User: The target is small ribosomal subunit protein bS16 from Poriferisphaera corsica.

Target sequence: MVRLRLTRMGRTHSPYYRICAMDSRSARDSRAIEYLGQYDPCNKDEEKQINVNVERAQYWISVGAQPSETVASILKKAGVDPTPGKKA

Starting nanobody, numbered sequentially along the chain: QVQLVETGGGLVQAGGSLRLSCATSGFTSSNSFMGWYRQAPGKERELVASINSYGDPYYADSVKGRFTISRDNAKNTISLEMNSLKPDDTAVYYCNINGVGRGAKSNWGQGTQVTVSS

Here is the predicted structure of the unmutated complex.
Amino acid sequence: MVRLRLTRMGRTHSPYYRICAMDSRSARDSRAIEYLGQYDPCNKDEEKQINVNVERAQYWISVGAQPSETVASILKKAGVDPTPGKKA
Amino acid sequence: QVQLVETGGGLVQAGGSLRLSCATSGFTSSNSFMGWYRQAPGKERELVASINSYGDPYYADSVKGRFTISRDNAKNTISLEMNSLKPDDTAVYYCNINGVGRGAKSNWGQGTQVTVSS
Repeated sequence: MVRLRLTRMGRTHSPYYRICAMDSRSARDSRAIEYLGQYDPCNKDEEKQINVNVERAQYWISVGAQPSETVASILKKAGVDPTPGKKA
Repeated sequence: QVQLVETGGGLVQAGGSLRLSCATSGFTSSNSFMGWYRQAPGKERELVASINSYGDPYYADSVKGRFTISRDNAKNTISLEMNSLKPDDTAVYYCNINGVGRGAKSNWGQGTQVTVSS
């Protein structure tokens, strides 16, 4: 089962998150299947707070991937229906 | 109006190299998620490589180590350097750009044919 999750990036000058498709069984090394975008809620430029590859996010949703509550909210703001299995 | 134009496709023998380029206009490139996709006949369009607004690349496993994506925000271009090409890489290659923020929309080019002969 694939989940859409945020991965915290606590590096350099400000923390931010990557939006990732992940195998739910892959807790061992936490490797992402695919990076789908980024979420930088502390960015002063509202336009740069959300950057989502909507084509890939829609693909994963359409094949039944399960977004976290936060990722679902981000996807809705980007114009993607986050309901697992929803076809474009 | 966002416009995307791919160039650099063509016919190449297996083991060869090609460099695709995508000229972009009508948007702020420093604030975008960009990528290359491909679609072979009878198959779904699949991600090849992407690059975020910070310059961080991502590659599909099938091309990792052989393809390199780059972006030049000053020239509003993205490029895909393709090395060690295989017949399975034969497809129409599309560049793609997302806007950012609320209601971001995906924008696609017309595509360029890449054919790798054995």

Reply: All structures and effects described here are computed rather than measured, with each effect resting on how a prediction rates the interface.

User: Is Asp56→Tyr, in the binder's CDR2, likely to make it stickier toward the target?

Reply: The starting design, our template, has no reliable pose, so Asp56 has no known partners. The mutant is predicted to be less sticky. It trades a negative charge for an aromatic ring but is also poorly placed, leaving the cause unclear.

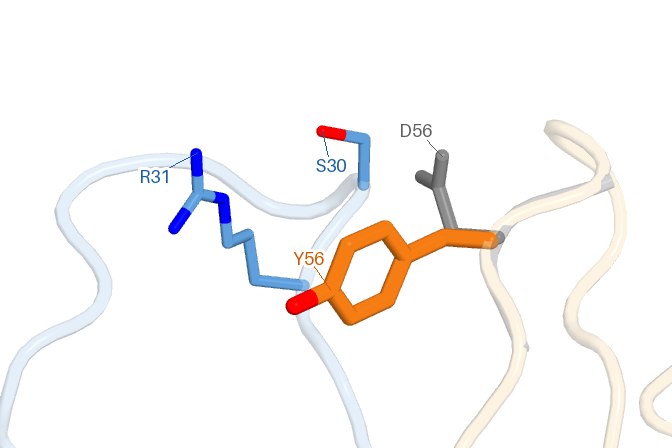
Asp56→Tyr with target Ser30 and Arg31, the old binder overlaid on the new pose; close-ups show old side chains in gray, new ones in orange and target residues in blue. Here and below, any dashes link polar atoms that lie close in one sampled model; the text counts only contacts that most of the models share.

User: Does Gly101→Tyr, in CDR3, help or hurt?

Reply: Gly101 has no dependable contacts. The mutation hurts predicted binding, and the pose stays uncertain. Tyrosine adds bulk and restricts the backbone, which might not suit this loop.

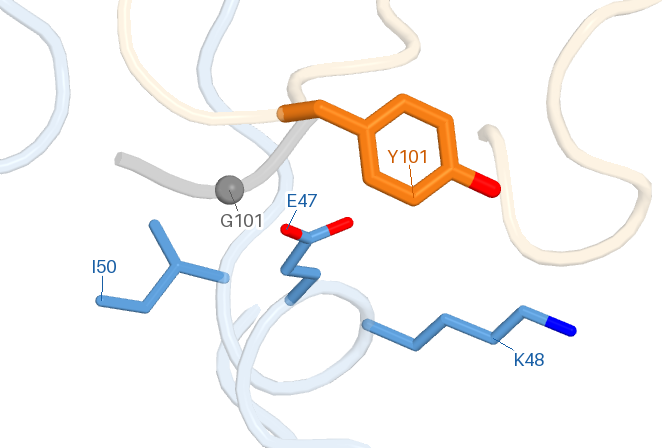
Gly101→Tyr with target Glu47, Lys48 and Ile50.

User: Does Asn96→Arg, at the base of CDR3, tend to improve or spoil binding?

Reply: What Asn96 touches in the template is unknown. Arginine tends to spoil predicted binding. Its long, positive side chain brings no convincing pose, so contacts cannot explain the loss.

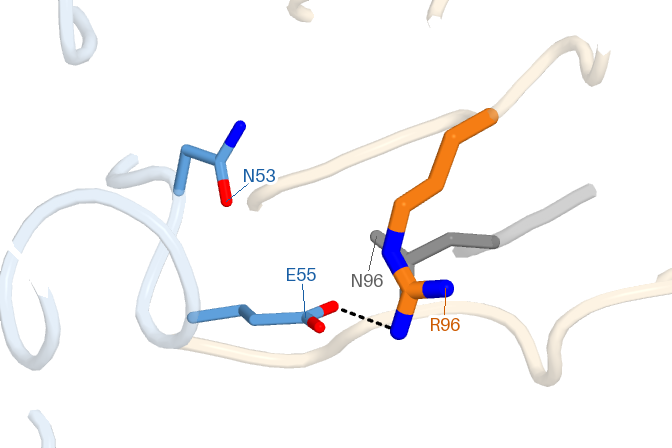
Asn96→Arg with target Asn53 and Glu55.

User: Does Ser32→Pro + Asn98→Asp + Val100→Ile render the binder less effective?

Reply: Ser32 in CDR1 and the other two in CDR3 have no established partners. Yes, the mutant is predicted to be less effective. Its placement remains doubtful, and the effects of added rigidity, charge and bulk cannot be separated.

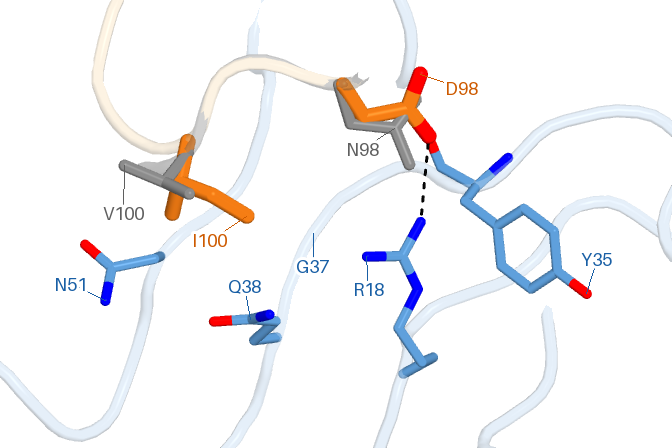
Asn98→Asp and Val100→Ile with target Tyr35, Gln38 and Asn51, the old binder overlaid on the new pose.

User: Is Asn96→Asp likely to make the binder stickier?

Reply: Asn96 is still unplaced. No, the mutant is likely less sticky, with no settled pose. Since both charges fare worse here, the neutral amide may suit this position better.

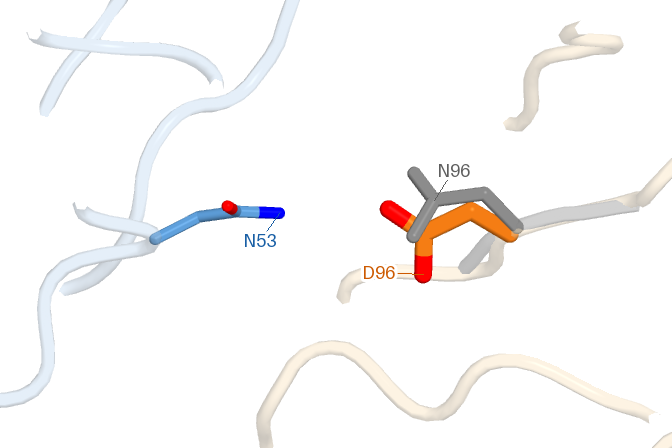
Asn96→Asp with target Asn53, the old binder overlaid on the new pose.

User: Does Asp56→Phe help or hurt?

Reply: Asp56 again has no contacts to go on. Phenylalanine hurts in the prediction and leaves the docking unresolved. Tyrosine also loses, so a small polar residue may fit better than a ring.

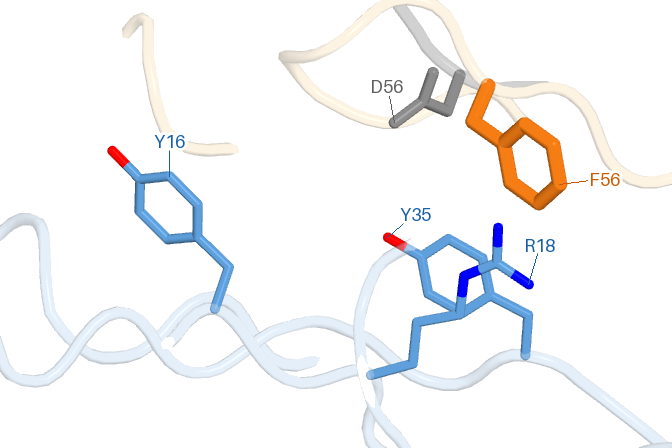
Asp56→Phe with target Tyr16, Arg18 and Tyr35.

User: Does Tyr54→Asn + Arg102→Lys + Ser106→Gly improve or spoil binding?

Reply: Tyr54 is in CDR2 and the others in CDR3, all without trustworthy contacts. The combination is predicted to spoil it. It removes a ring, shortens a basic side chain and loosens the backbone, but no clear pose shows which matters.

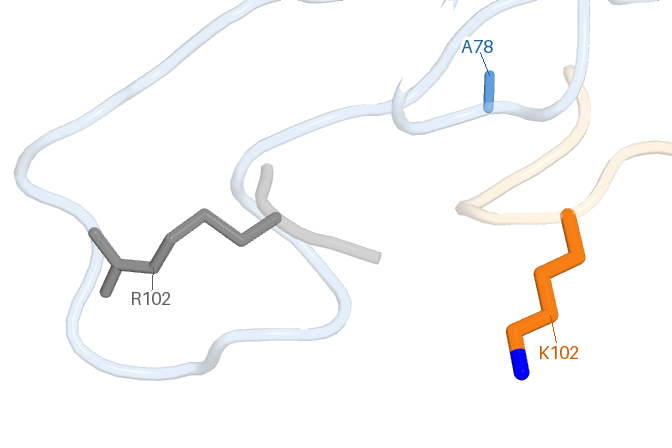
Arg102→Lys with target Ala78, the old binder overlaid on the new pose.

User: Does Gly101→His render the binder less effective?

Reply: Gly101's surroundings remain undefined. Yes, the modelled binder is less effective and still lacks a firm pose. With histidine and tyrosine both losing, this spot may need glycine's small size or flexibility.

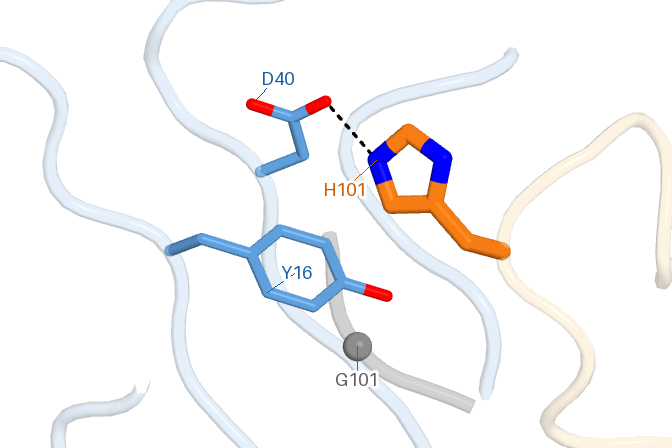
Gly101→His with target Tyr16 and Asp40, the old binder overlaid on the new pose.

User: Is Asn98→Ala + Arg102→Asn + Ala104→Leu likely to make it stickier?

Reply: None of these CDR3 residues has an identifiable partner. No, it is likely less sticky. The mutant cannot be placed confidently either, so the loss has no structural explanation.

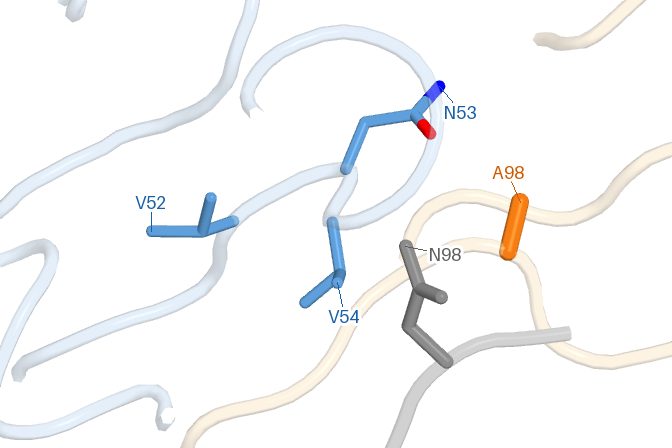
Asn98→Ala with target Val52, Asn53 and Val54.

User: Does Asn31→Lys + Phe33→His, both in CDR1, help or hurt?

Reply: Neither original residue has reliable contacts. The pair is predicted to hurt, and the pose stays ambiguous. The added positive charge or the more polar ring could be responsible.

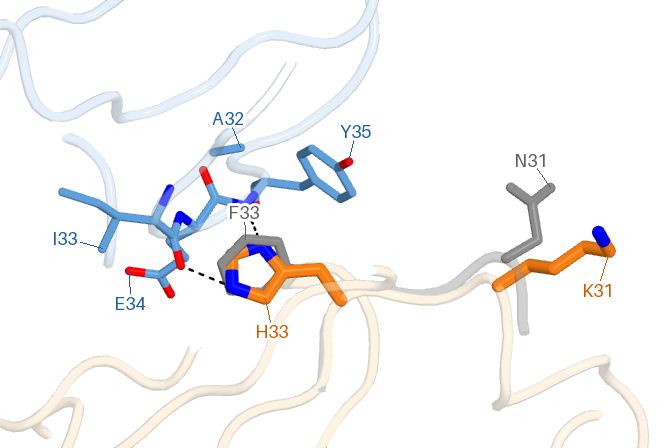
Asn31→Lys and Phe33→His with target Ala32, Ile33, Glu34 and Tyr35, the old binder overlaid on the new pose.

User: Does Tyr58→Trp, in CDR2, tend to improve or spoil binding?

Reply: Tyr58 has no assignable contacts. Tryptophan improves predicted binding, and the complex now has a confident pose. Trp58 lies against target Arg18, Ala32, Ile33, Glu34 and Tyr35. Its broader ring probably covers more of this strand surface, including the nonpolar stems of the charged side chains, and so anchors the binder. This mutant becomes the template.

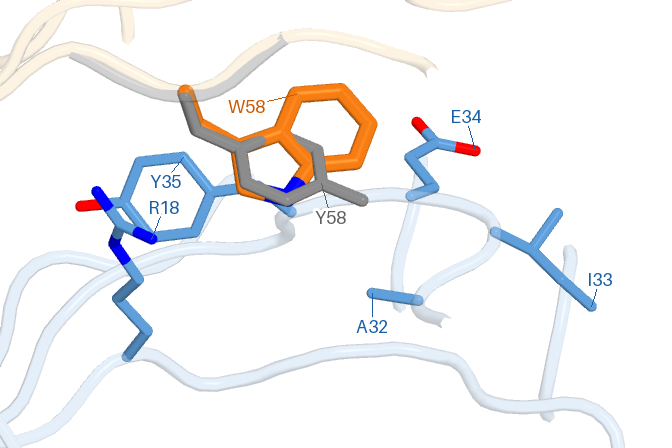
Tyr58→Trp with target Arg18, Ala32, Ile33, Glu34 and Tyr35, the old binder overlaid on the new pose.

User: Does Ser32→Arg render the binder less effective?

Reply: In the new template, Ser32 of CDR1 only grazes target Asn51. Yes, the mutant is predicted to be far less effective, and the confident pose disappears. So light a contact hardly explains the drop, though arginine may be too large for the space or disturb the loop.

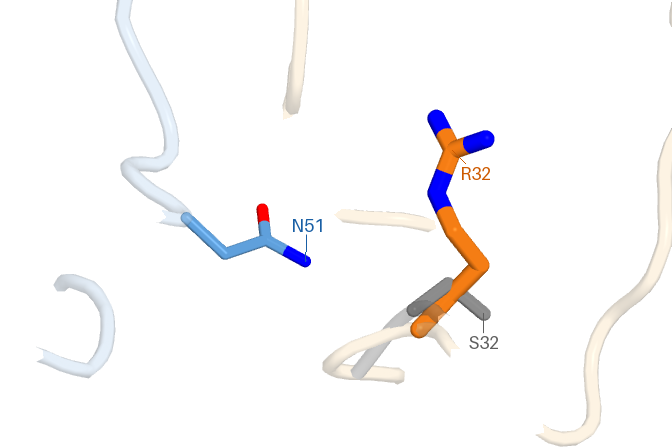
Ser32→Arg with target Asn51, overlaid on the template's pose.

User: Is Gly103→Arg + Ser106→Asp, in CDR3, likely to make it stickier?

Reply: Gly103 forms a backbone-to-backbone hydrogen bond with target Ala78, and Ser106 donates one to target Glu55. No, the mutant is likely far less sticky, and it has no dependable pose. Aspartate would put a negative charge beside Glu55, while arginine could crowd the loop against the target. Either or both may be at fault.

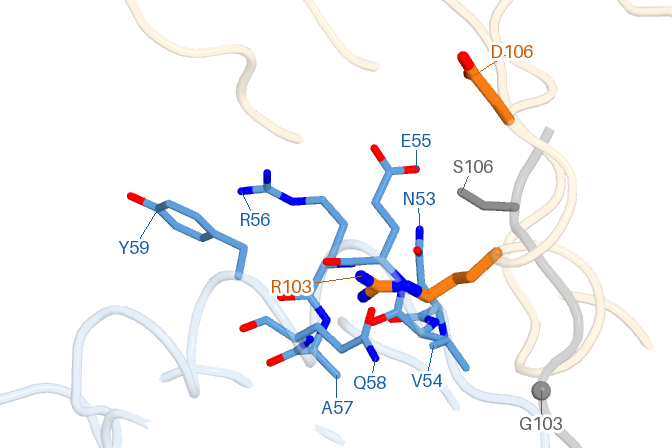
Gly103→Arg and Ser106→Asp with target Asn53 through Tyr59, overlaid on the template's pose.

User: Does Phe33→Met help or hurt?

Reply: The binder's Phe33 rests on target Leu36, Gly37 and Asn51. Methionine hurts predicted binding badly, and the binder can no longer be placed with confidence. Being hydrophobic is apparently not enough here; a flexible, unbranched chain may give too little shape to hold against this patch.

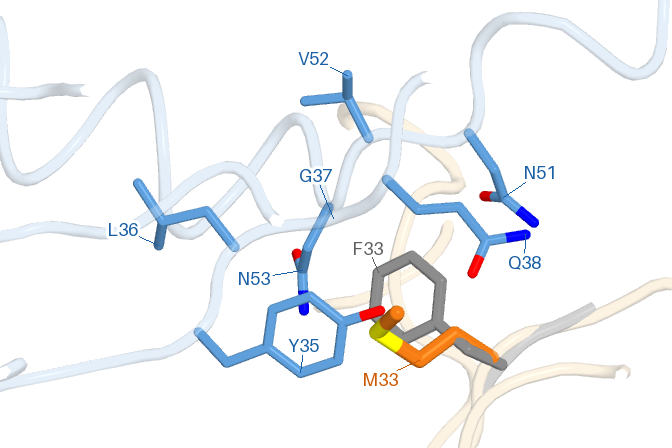
Phe33→Met with target Leu36, Gly37 and Asn51, overlaid on the template's pose.

User: Does Asn31→Asp + Phe33→Ile + Val100→Pro improve or spoil binding?

Reply: Asn31 leans on target Lys48, Phe33 covers target Leu36, Gly37 and Asn51, and Val100 just brushes target Glu47 and Asn51. Together, the mutations improve predicted binding.

Asp31 keeps the contact with Lys48 and adds a salt bridge. Ile33 sits against target Tyr35, Gly37, Gln38 and Asn51, while Pro100 settles onto Lys48 and Asn51. Two hydrogen bonds also appear, from the backbone of binder Asn98 to Asn51 and between the backbones of binder Gly101 and target Ile50. Charge pairing, a compact branched side chain and a stiffer CDR3 could all contribute, but none is tested alone. All three carry forward into the template.

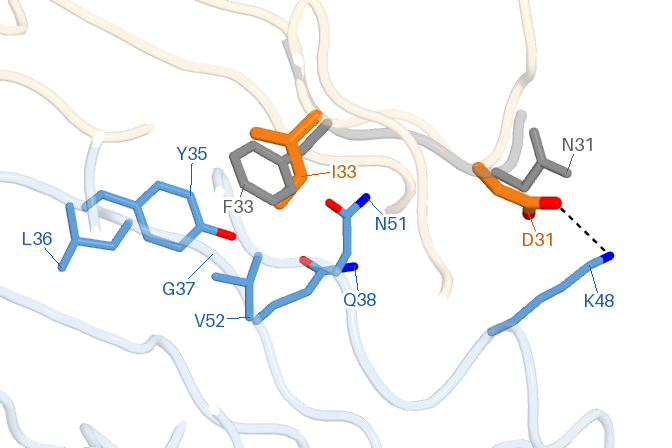
Asn31→Asp and Phe33→Ile with target Tyr35, Gly37, Gln38, Lys48 and Asn51.

User: Does Tyr54→Leu + Asn98→Leu + Pro100→Arg render the binder less effective?

Reply: Tyr54 contacts target Tyr16 and Asp40, hydrogen bonding to the latter. Asn98 hydrogen bonds to target Asn51 and the backbone of Val52, and touches Asn53. Pro100 rests on target Lys48 and Asn51. Yes, the mutant is predicted to be far less effective, with no credible pose. Leucine side chains cannot make those hydrogen bonds, and arginine brings a like charge near Lys48, though the share of each is unknown.

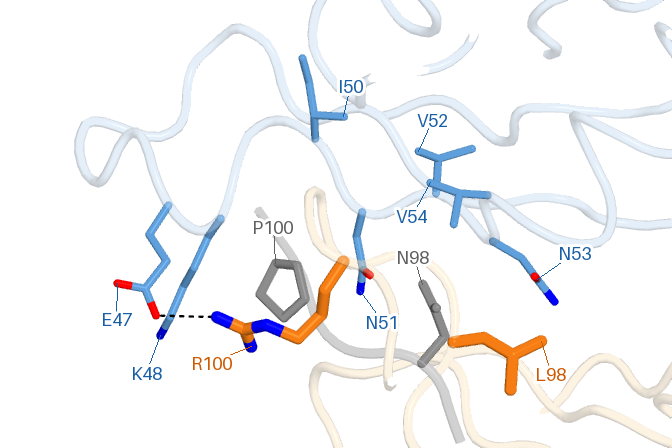
Asn98→Leu and Pro100→Arg with target Lys48, Asn51, Val52 and Asn53.

User: Is Gly99→Pro + Arg102→Leu, in CDR3, likely to make the binder stickier?

Reply: Gly99 makes only glancing contact with target Asn51, and Arg102 hydrogen bonds to the backbone of target Lys76 and Lys77. Yes, the mutant is likely stickier.

Pro99 still only skims Asn51, but Leu102 nestles against target Ile50, Lys77 and Ala78. Arginine's hydrogen bonds are gone, as is the one between binder Gly103 and Ala78. Nonpolar packing may outweigh those losses, and proline may stiffen the loop in a useful shape; the two effects cannot be separated. Both mutations are kept.

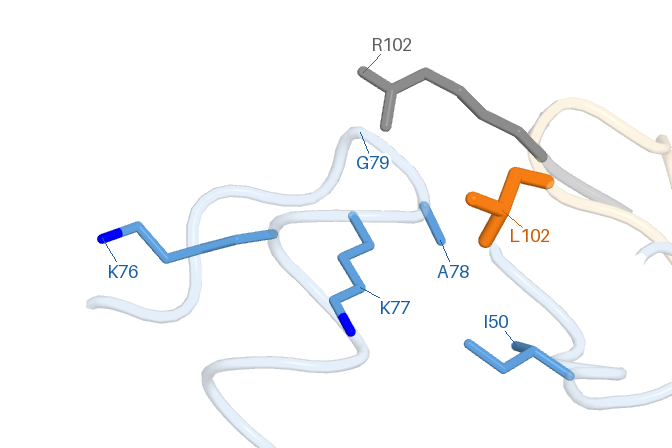
Arg102→Leu with target Ile50, Lys76, Lys77 and Ala78.

User: Which design is best overall?

Reply: The latest template, carrying Asn31→Asp + Phe33→Ile + Tyr58→Trp + Gly99→Pro + Val100→Pro + Arg102→Leu. It has a confident interface and is predicted to bind far better than the start.

Final sequence: QVQLVETGGGLVQAGGSLRLSCATSGFTSSDSIMGWYRQAPGKERELVASINSYGDPWYADSVKGRFTISRDNAKNTISLEMNSLKPDDTAVYYCNINPPGLGAKSNWGQGTQVTVSS

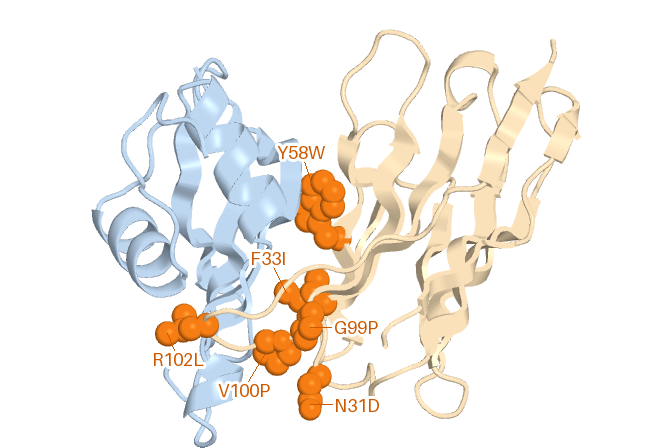
The final complex, with the target pale blue, the binder pale orange and side chains that differ from the start as orange spheres.

User: What does this target want from a binder?

Reply: The predictions favor tryptophan at binder position 58, spread over target Arg18 and Ala32 through Tyr35; this is the only gain traced to a single mutation. The best design also has an acid at 31 facing target Lys48, a branched hydrophobe at 33, prolines at 99 and 100, and leucine at 102 against target Ile50, Lys77 and Ala78.

They also favor keeping the binder's hydrogen-bonding residues. Tyr54 bonds to target Asp40, Asp56 to Tyr16, Asn98 to Asn51 and Val52, and both Asn96 and Ser106 to Asn53. Gly101 pairs its backbone with target Glu47 and Ile50. The binder's framework contributes too, although it is never varied: Tyr37 and Leu47 meet target Glu34, Asp61 forms a salt bridge with Arg31, and Trp108 contacts Glu55 and Arg56.

The predictions argue most strongly against arginine at binder position 32 and methionine at 33. Rings at 56 or 101 and either charge at 96 also lose, though in comparisons without reliable poses. Leucine at 54 or 98, arginine at 100 or 103 and aspartate at 106 are suspect, but only as parts of combinations.